# Fitting a nanobody to ATP phosphoribosyltransferase

This site on ATP phosphoribosyltransferase from Pseudomonadota poses a problem of mixed chemistry. Hydrophobic side chains from a helix and neighbouring strands lie beside charged groups and exposed loop backbone, so a binder must cover oily surface without stranding polar atoms away from water.

Target sequence: MLARRIQSVQQAQERKYIVFHAPKSALERIAQKLPGAESPTILPLPGSSDKVAVHVVSSERVFWNTLETIQELGASSILVLPIEKMLE

Starting nanobody: QVQLVQSGGGLVQAGGSLRLSCAASVRTFSDYIMGWYRQAPGKQRELVADIFPDGSTNYADSGKGRFTISRDNAKNTVYLQMNRLKPEDTAVYYCHAFHWNAPGGSAWGQGTQVTVSS

Computed backbone of the complex, before any changes:
């Protein structure tokens, strides 16, 4: 009981909700650098055949250099949000 | 790793129609972004159409209005209906599957030749 509650808090502190735009062609490389805890929401952007919006909960801690790397891969408009509570 | 098995294709007269099929060997097919790409000799592989988990679709300009992508999640299958085919649609067509968390990230089908004669 207590161990599960501690793990849940630790996961919320380490994991982030990350939102960005990217070319669809870049998603495979970005996913390698930013593994998701679950299947992310990926939506096509209107007026573009090659761009998507990505909403992903990271499965690992997200460092600043991770964000720089995915930006170099083509991610833009990157938001990193803390997760207050997470239930699966 | 996702296995993609394509069927359909072949030789057709200009103005004709073909339907391509691609069956995937996965448990979470509904979470995949499925797509069709094509590659003509001497050209780069290009997107033809894709379909997202929510059912949203995109089409390349070259096939817009003539091609329709659809998916049947119960059969783990994606389709490309190609109507009013033109000789410039001649290419090898590849099924593509992407899932963020899958090992390797993406998978390609074996390719299906489509030849449109004038």
């Amino acid at each position: 009981m207590l161990a599960r509650r501690i793990q849940s808090v630790q996961q919320a502190q380490e994991r982030k909700y990350i939102v960005f735009h990217a070319p669809k062609s870049a998603l495979e490389r970005i996913a390698q650098k930013l593994p998701g805890a679950e299947s992310p929401t990926i939506l096509p952007l209107p007026g573009s055949s090659d761009k998507v919006a990505v909403h992903v909960v990271s499965s690992e801690r997200v460092f600043w250099n991770t964000l720089e790397t995915i930006q170099e891969l083509g991610a833009s408009s990157i938001l990193v949000l803390p997760i207050e509570k997470m239930l699966e | 790793q996702v296995q993609l098995v394509q069927s359909g294709g072949g030789l057709v007269q200009a103005g004709g129609s073909l339907r391509l099929s691609c069956a995937a060997s996965v448990r979470t097919f509904s979470d995949y972004i499925m797509g069709w790409y094509r590659q003509a000799p001497g050209k780069q592989r290009e997107l033809v159409a894709d379909i997202f988990p929510d059912g949203s679709t995109n089409y390349a300009d070259s096939g817009k209005g003539r091609f329709t992508i659809s998916r049947d999640n119960a059969k783990n299958t994606v389709y490309l209906q190609m109507n009013r085919l033109k000789p410039e649609d001649t290419a090898v067509y590849y099924c593509h599957a992407f899932h963020w968390n899958a090992p390797g990230g993406s998978a390609w089908g074996q390719g299906t030749q489509v030849t449109v004669s004038s």

Numbering runs sequentially along each chain, not by an antibody scheme. All structures and outcomes here are computed rather than measured, and real binding may differ. Each mutant is made from, and compared with, the current lead, meaning the best nanobody so far.

## 1. N58T

Binder Asn58, in CDR2, only grazes target Pro44, Ser48 and Ser49. What does threonine do here?

Prediction: The replacement is predicted to strengthen binding, and this mutant becomes the current lead. Thr58 settles against target Pro44, probably because its methyl group suits the nonpolar ring.

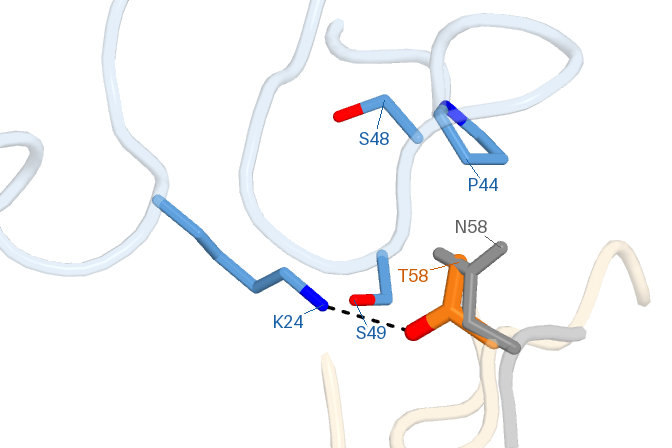
N58T near target Pro44, Ser48 and Ser49, with the old side chain gray, the new one orange and target residues blue. These views use one predicted model apiece and draw its polar contacts as dashes; only those that persist from model to model count as bonds in the text.

## 2. N101T

Binder Asn101, in CDR3, hydrogen-bonds to the backbone of target Ala37. How does threonine compare?

Prediction: Predicted affinity falls, so the current lead stays. Thr101 merely skims the target loop, while binder Thr58 and Trp100 lose contact with target Pro44 and Ala37, respectively. In this setting, nothing seems to compensate for the missing hydrogen bond.

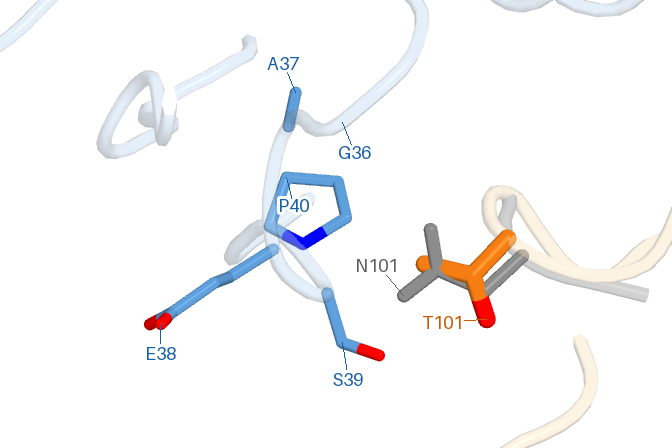
N101T beside target Ala37, Glu38 and Ser39.

## 3. F52I/T58R/N101R/G104D

Binder Phe52 covers target Ile42, Leu43, Pro44 and Val52. Binder Thr58 meets target Pro44, Asn101 bonds to target Ala37, and Gly104 brushes target Glu28. What if all four change?

Prediction: A large predicted loss follows, and the mutant is dropped. It has no reliable bound position. Losing the aromatic ring or adding three charges could be responsible.

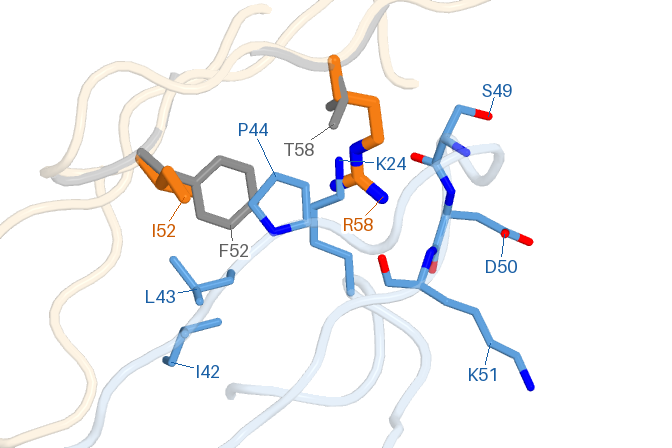
T58R and F52I, overlaid on the earlier pose, near target Ile42, Pro44 and Ser49.

## 4. S106R

Binder Ser106, in CDR3, hydrogen-bonds to target Glu28. What happens with a positively charged arginine?

Prediction: This is a poorer predicted binder, and serine stays. Arg106 does lie against target Glu28 and form a salt bridge, but the pairing may not repay the cost of desolvating and immobilizing a long side chain.

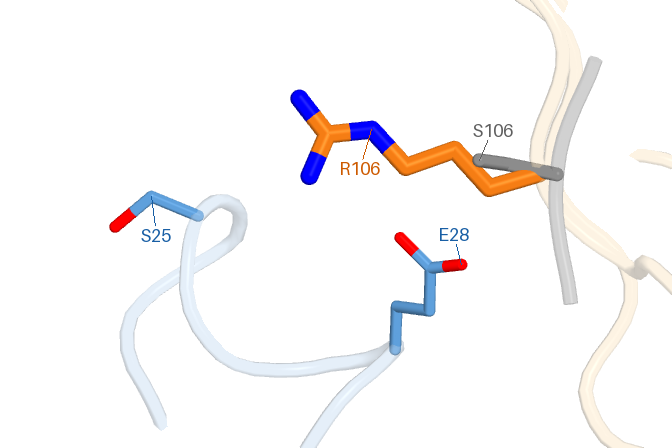
S106R beside target Ser25 and Glu28.

## 5. M34V/D54N

Binder Met34, in CDR1, has no lasting target contact, and Asp54, in CDR2, just reaches target Leu43. What comes of valine and asparagine here?

Prediction: Predicted affinity rises, and both replacements enter the current lead. Their contacts are unchanged and do not explain the result, nor can either be credited alone.

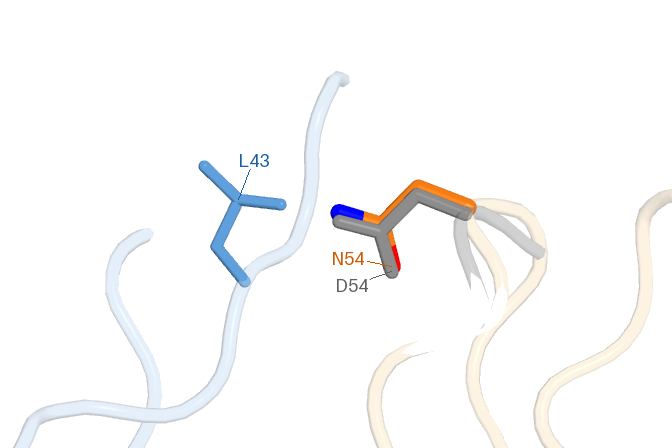
D54N next to target Leu43.

## 6. I33A/F52L

Binder Ile33, in CDR1, rests on target Lys24 and Ile42, while Phe52 covers the strand patch around target Pro44. How do smaller side chains fare?

Prediction: They are predicted to weaken binding greatly and are not kept. No dependable complex emerges, perhaps because both withdraw hydrophobic bulk around target Ile42.

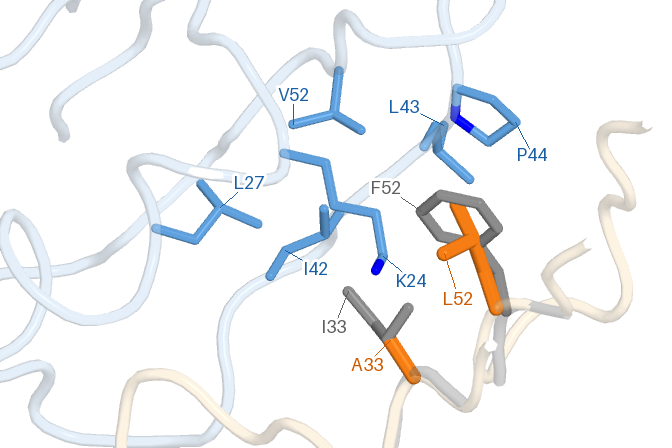
F52L and I33A, overlaid on the earlier pose, near target Lys24, Ile42 and Pro44.

## 7. W100K

Binder Trp100, in CDR3, sits among target Ile30, Ala31, Pro40, Ile42 and Val54 and hydrogen-bonds to the backbone of target Leu34. What does lysine do in this pocket?

Prediction: Predicted affinity falls steeply, leaving the current lead in place. The mutant cannot be placed with confidence. Lysine probably fills the hydrophobic pocket poorly and brings a charge that is costly to bury.

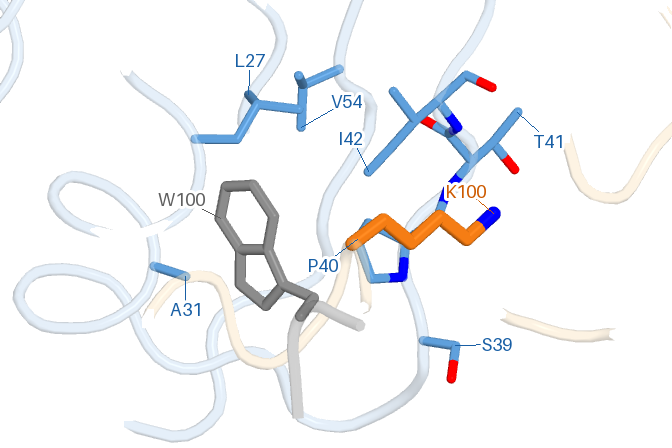
W100K, overlaid on the earlier pose, among target Ala31, Pro40, Ile42 and Val54.

## 8. I33L/P53V/N101L/S106D

Binder Ile33 touches target Lys24 and Ile42, while Pro53 has no consistent partner. Binder Asn101 now bonds to the backbone of target Gly36 and Glu38, and Ser106 to target Glu28. What does replacing all four do?

Prediction: The result is a predicted loss, and none is retained. Binder Leu33 and Trp100 lose target Ile42, which binder Phe98 picks up. Leu101 touches the target loop without hydrogen bonds, and Asp106 sits close to target Glu28, where repulsion plausibly contributes.

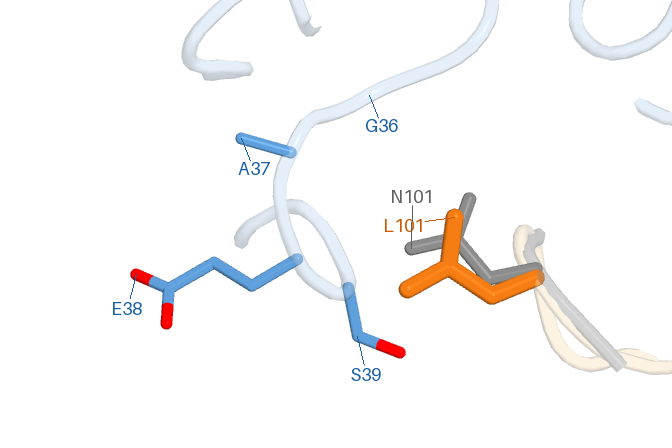
N101L beside target Gly36, Glu38 and Ser39.

## 9. F52M/F98L/W100I/S106R

Binder Phe52 covers the strand patch, Phe98 leans on target Leu27 and Glu28, Trp100 fills the pocket, and Ser106 bonds to target Glu28. What follows from three nonaromatic hydrophobic residues and an arginine?

Prediction: The mutant is a far poorer predicted binder and is set aside. Its placement is uncertain, suggesting that hydrophobicity cannot substitute for ring shape, though arginine was already unfavorable alone.

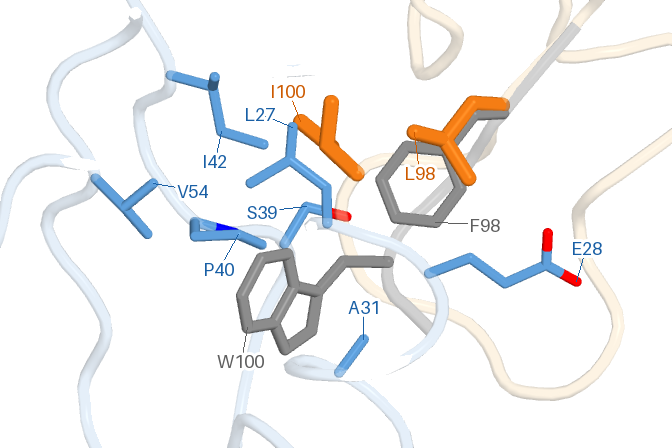
W100I and F98L, overlaid on the earlier pose, near target Leu27, Glu28 and Ile42.

## 10. F52Y/W100G

Binder Phe52 lies on the strand patch and Trp100 in the pocket. What if the first gains a hydroxyl and the second gives up its side chain?

Prediction: Predicted affinity drops sharply, and the current lead stands. No trustworthy binding arrangement appears. An emptied pocket is the likely cause, although tyrosine's own effect is unknown.

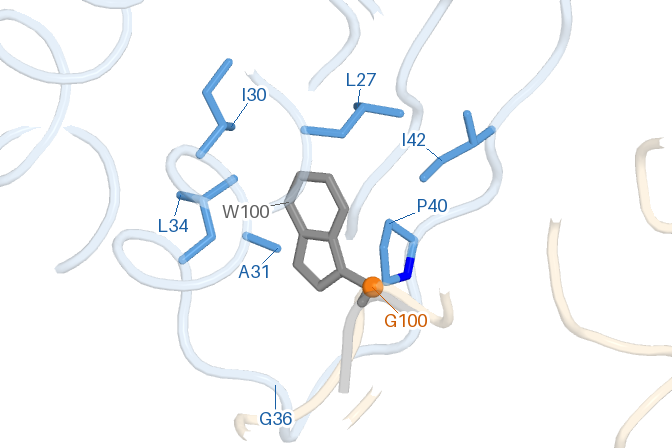
W100G among target Ile30, Ala31, Leu34 and Pro40.

## 11. S56T/W100F

Binder Ser56, in CDR2, touches target Pro44, and Trp100 occupies the pocket, bonded to target Leu34. How do threonine and phenylalanine compare?

Prediction: Together they are predicted to weaken binding, so the pair is dropped. Thr56 keeps the proline contact. Phe100 stays in the pocket and reaches target Val56, but cannot make the backbone hydrogen bond, which may matter here.

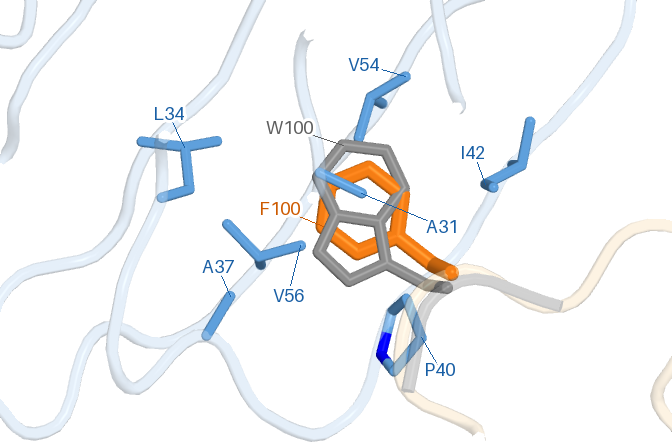
W100F among target Leu34, Ala37, Pro40 and Val56.

## 12. W100F

Binder Trp100 makes the same pocket contacts and bond to target Leu34. What does phenylalanine do by itself?

Prediction: It gives a predicted loss, and the current lead is unchanged. Phe100 reaches target Phe20, Leu34, Ala37 and Val56, but with these binder neighbours the new packing apparently does not offset the lost hydrogen bond.

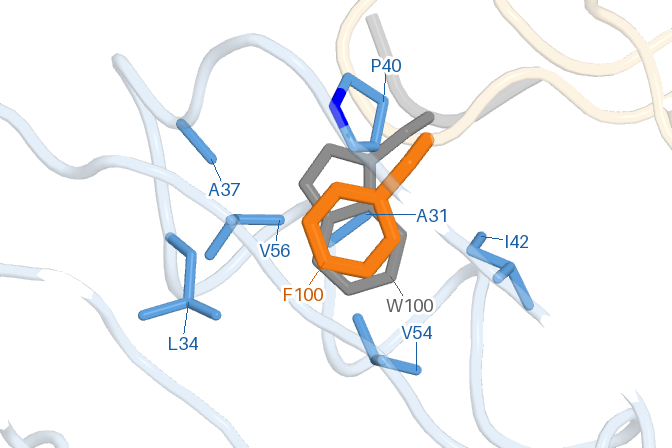
W100F with target Ala31, Leu34, Ile42 and Val56.

## 13. I33L/D50N/W100F/N101T

Binder Ile33 touches target Lys24 and Ile42, and binder Asp50, in CDR2, forms a salt bridge with that lysine. Binder Trp100 fills the pocket and, like Asn101, bonds to target backbone. What happens when they change together?

Prediction: The combination brings a predicted gain and becomes the current lead. Binder Asn50 hydrogen-bonds to target Lys24 and the backbone of target Ser49. Phe100 nestles in the pocket, and Thr101 lies against target Ala37, Glu38 and Pro40. Binder Phe98 takes over target Ile42 from Leu33, and binder His99 reaches target Pro40.

W100F and N101T each lowered predicted affinity alone, so context matters. They may fit the target loop better together, or the other replacements may outweigh their cost.

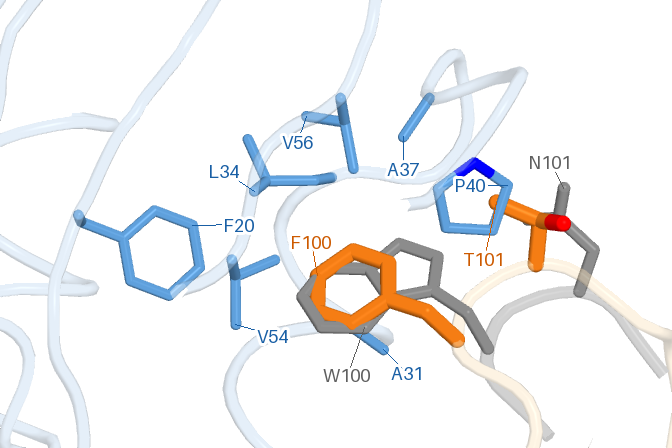
W100F and N101T near target Phe20, Leu34, Ala37 and Pro40.

## 14. L33M/F98M

Binder Leu33 rests on target Lys24, and Phe98 spans target Leu27, Glu28 and Ile42. What does methionine do at both positions?

Prediction: Predicted affinity falls a long way, and neither is kept. Met33 holds its contact, but Met98 misses target Ile42, and binder Phe100 trades target Ala37 for Leu27. A rigid ring may bridge helix and strand better than a flexible chain.

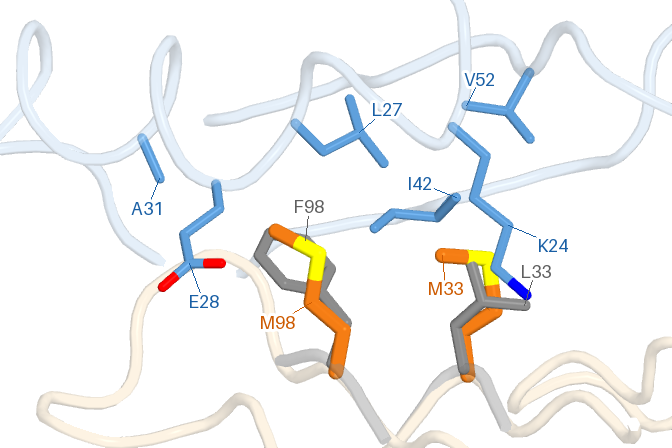
F98M and L33M near target Lys24, Leu27, Glu28 and Ile42.

## 15. T58K/T101M

Binder Thr58 now only brushes target Pro44, Ser48 and Ser49, while Thr101 lies along target Ala37, Glu38 and Pro40. How do longer side chains fare?

Prediction: The predicted loss is large, so both threonines stay. Lys58 gains hydrogen bonds to the backbone of target Leu45 and Ser48, and Met101 keeps the loop contacts. However, binder His99 loses target Pro40 and Phe100 loses target Ile30, hinting at a less well seated CDR3.

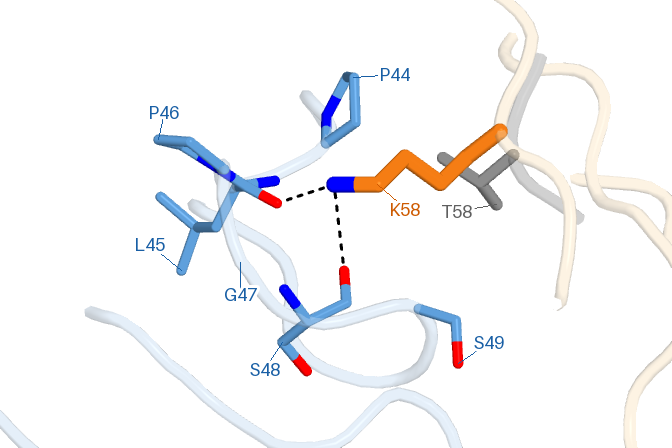
T58K beside target Pro44, Leu45 and Ser48.

## 16. N50R/S106V

Binder Asn50 hydrogen-bonds to target Lys24 and Ser49, and Ser106 to target Glu28. What is the effect of arginine and valine?

Prediction: This much poorer predicted binder is discarded. It finds no convincing position on the target. Arginine would probably crowd and repel target Lys24, and valine has no hydroxyl to offer target Glu28.

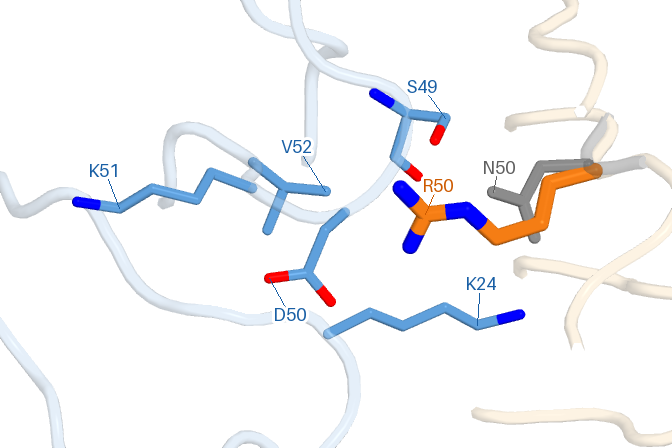
N50R, overlaid on the earlier pose, near target Lys24 and Ser49.

## 17. L33Q/N50W/F98W/F100I

Binder Leu33 and Asn50 meet target Lys24, Phe98 bridges helix and strand, and Phe100 fills the pocket. What comes of redistributing their bulk?

Prediction: The changes are predicted to weaken binding severely, and the current lead remains. The complex is too uncertain to read contacts from. The tryptophans may crowd the interface while isoleucine underfills the pocket.

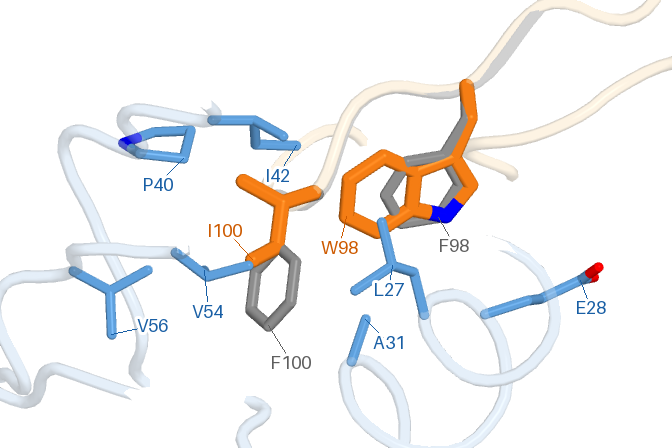
F100I and F98W, overlaid on the earlier pose, near target Leu27, Ile42 and Val54.

## 18. N54L

Binder Asn54 makes glancing contact with target Leu43. What does a hydrophobic leucine do there?

Prediction: Predicted affinity falls, and asparagine stays. Leu54 also only grazes target Leu43, so the contacts offer no explanation.

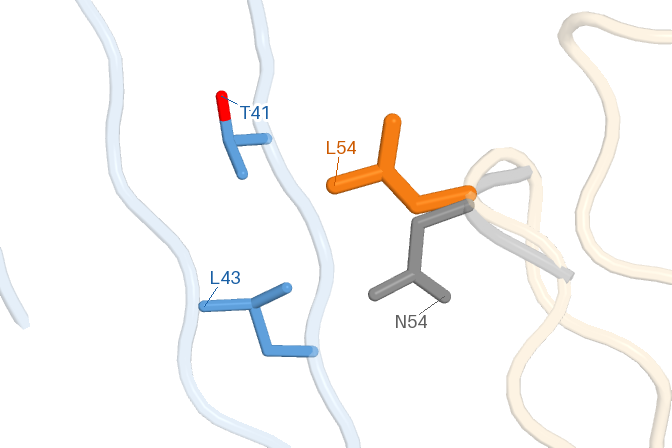
N54L beside target Thr41 and Leu43.

## 19. N50L/P53E/S56R/S106R

Binder Asn50 bonds to target Lys24 and Ser49, Pro53 skims target Ile42, Ser56 touches target Pro44, and Ser106 bonds to target Glu28. What follows from a leucine and three charged residues?

Prediction: A heavy predicted loss leaves the current lead unchanged. No reliable pose emerges, possibly because hydrogen bonds disappear while charges arrive beside the nonpolar strand patch.

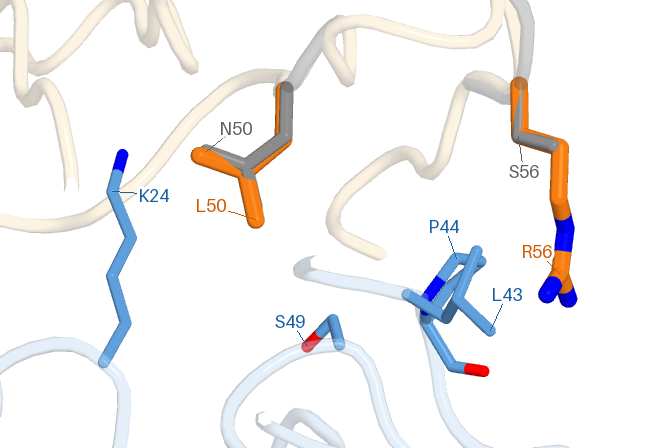
N50L and S56R, overlaid on the earlier pose, near target Lys24, Pro44 and Ser49.

## What does this target want from a binder?

The best design is mutant 13, a far better predicted binder than the start, with a moderately confident modelled interface. It carries I33L/M34V/D50N/D54N/N58T/W100F/N101T.

Final nanobody: QVQLVQSGGGLVQAGGSLRLSCAASVRTFSDYLVGWYRQAPGKQRELVANIFPNGSTTYADSGKGRFTISRDNAKNTVYLQMNRLKPEDTAVYYCHAFHFTAPGGSAWGQGTQVTVSS

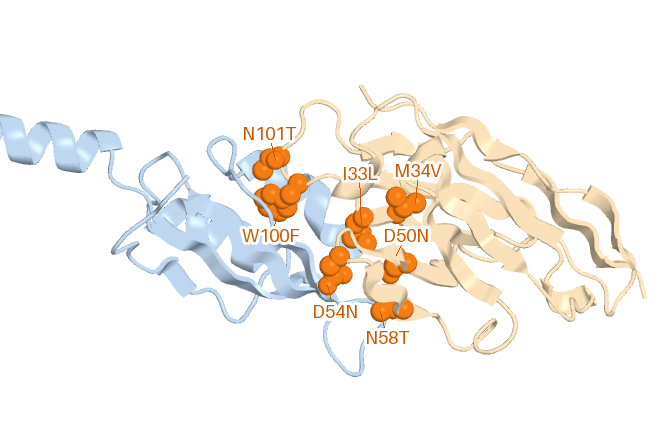
The final complex, with the target pale blue, the binder pale orange and side chains that differ from the start as orange spheres.

The predictions favor an aromatic core: binder Phe52 on the strand patch around target Pro44, Phe98 across target Leu27, Glu28 and Ile42, and a ring at binder position 100 in the hydrophobic pocket. Phenylalanine is preferred to tryptophan there only in the company of binder Leu33, Asn50 and Thr101.

Around that core, they favor neutral, mostly compact residues. Binder Tyr37 and Asn50 hydrogen-bond to target Lys24, with binder Leu33 alongside. Binder Ser106 bonds to target Glu28, Ser56 meets target Pro44, and binder His99 and Thr101 lie against the loop around target Pro40.

They disfavor charge in the pocket, arginine at binder position 106 and leucine at 54. Every mutant that makes a core residue nonaromatic or introduces a charged side chain is a poorer predicted binder, although most carry several replacements. A new salt bridge or hydrogen bond does not ensure a predicted gain, so each replacement is best judged together with its neighbours.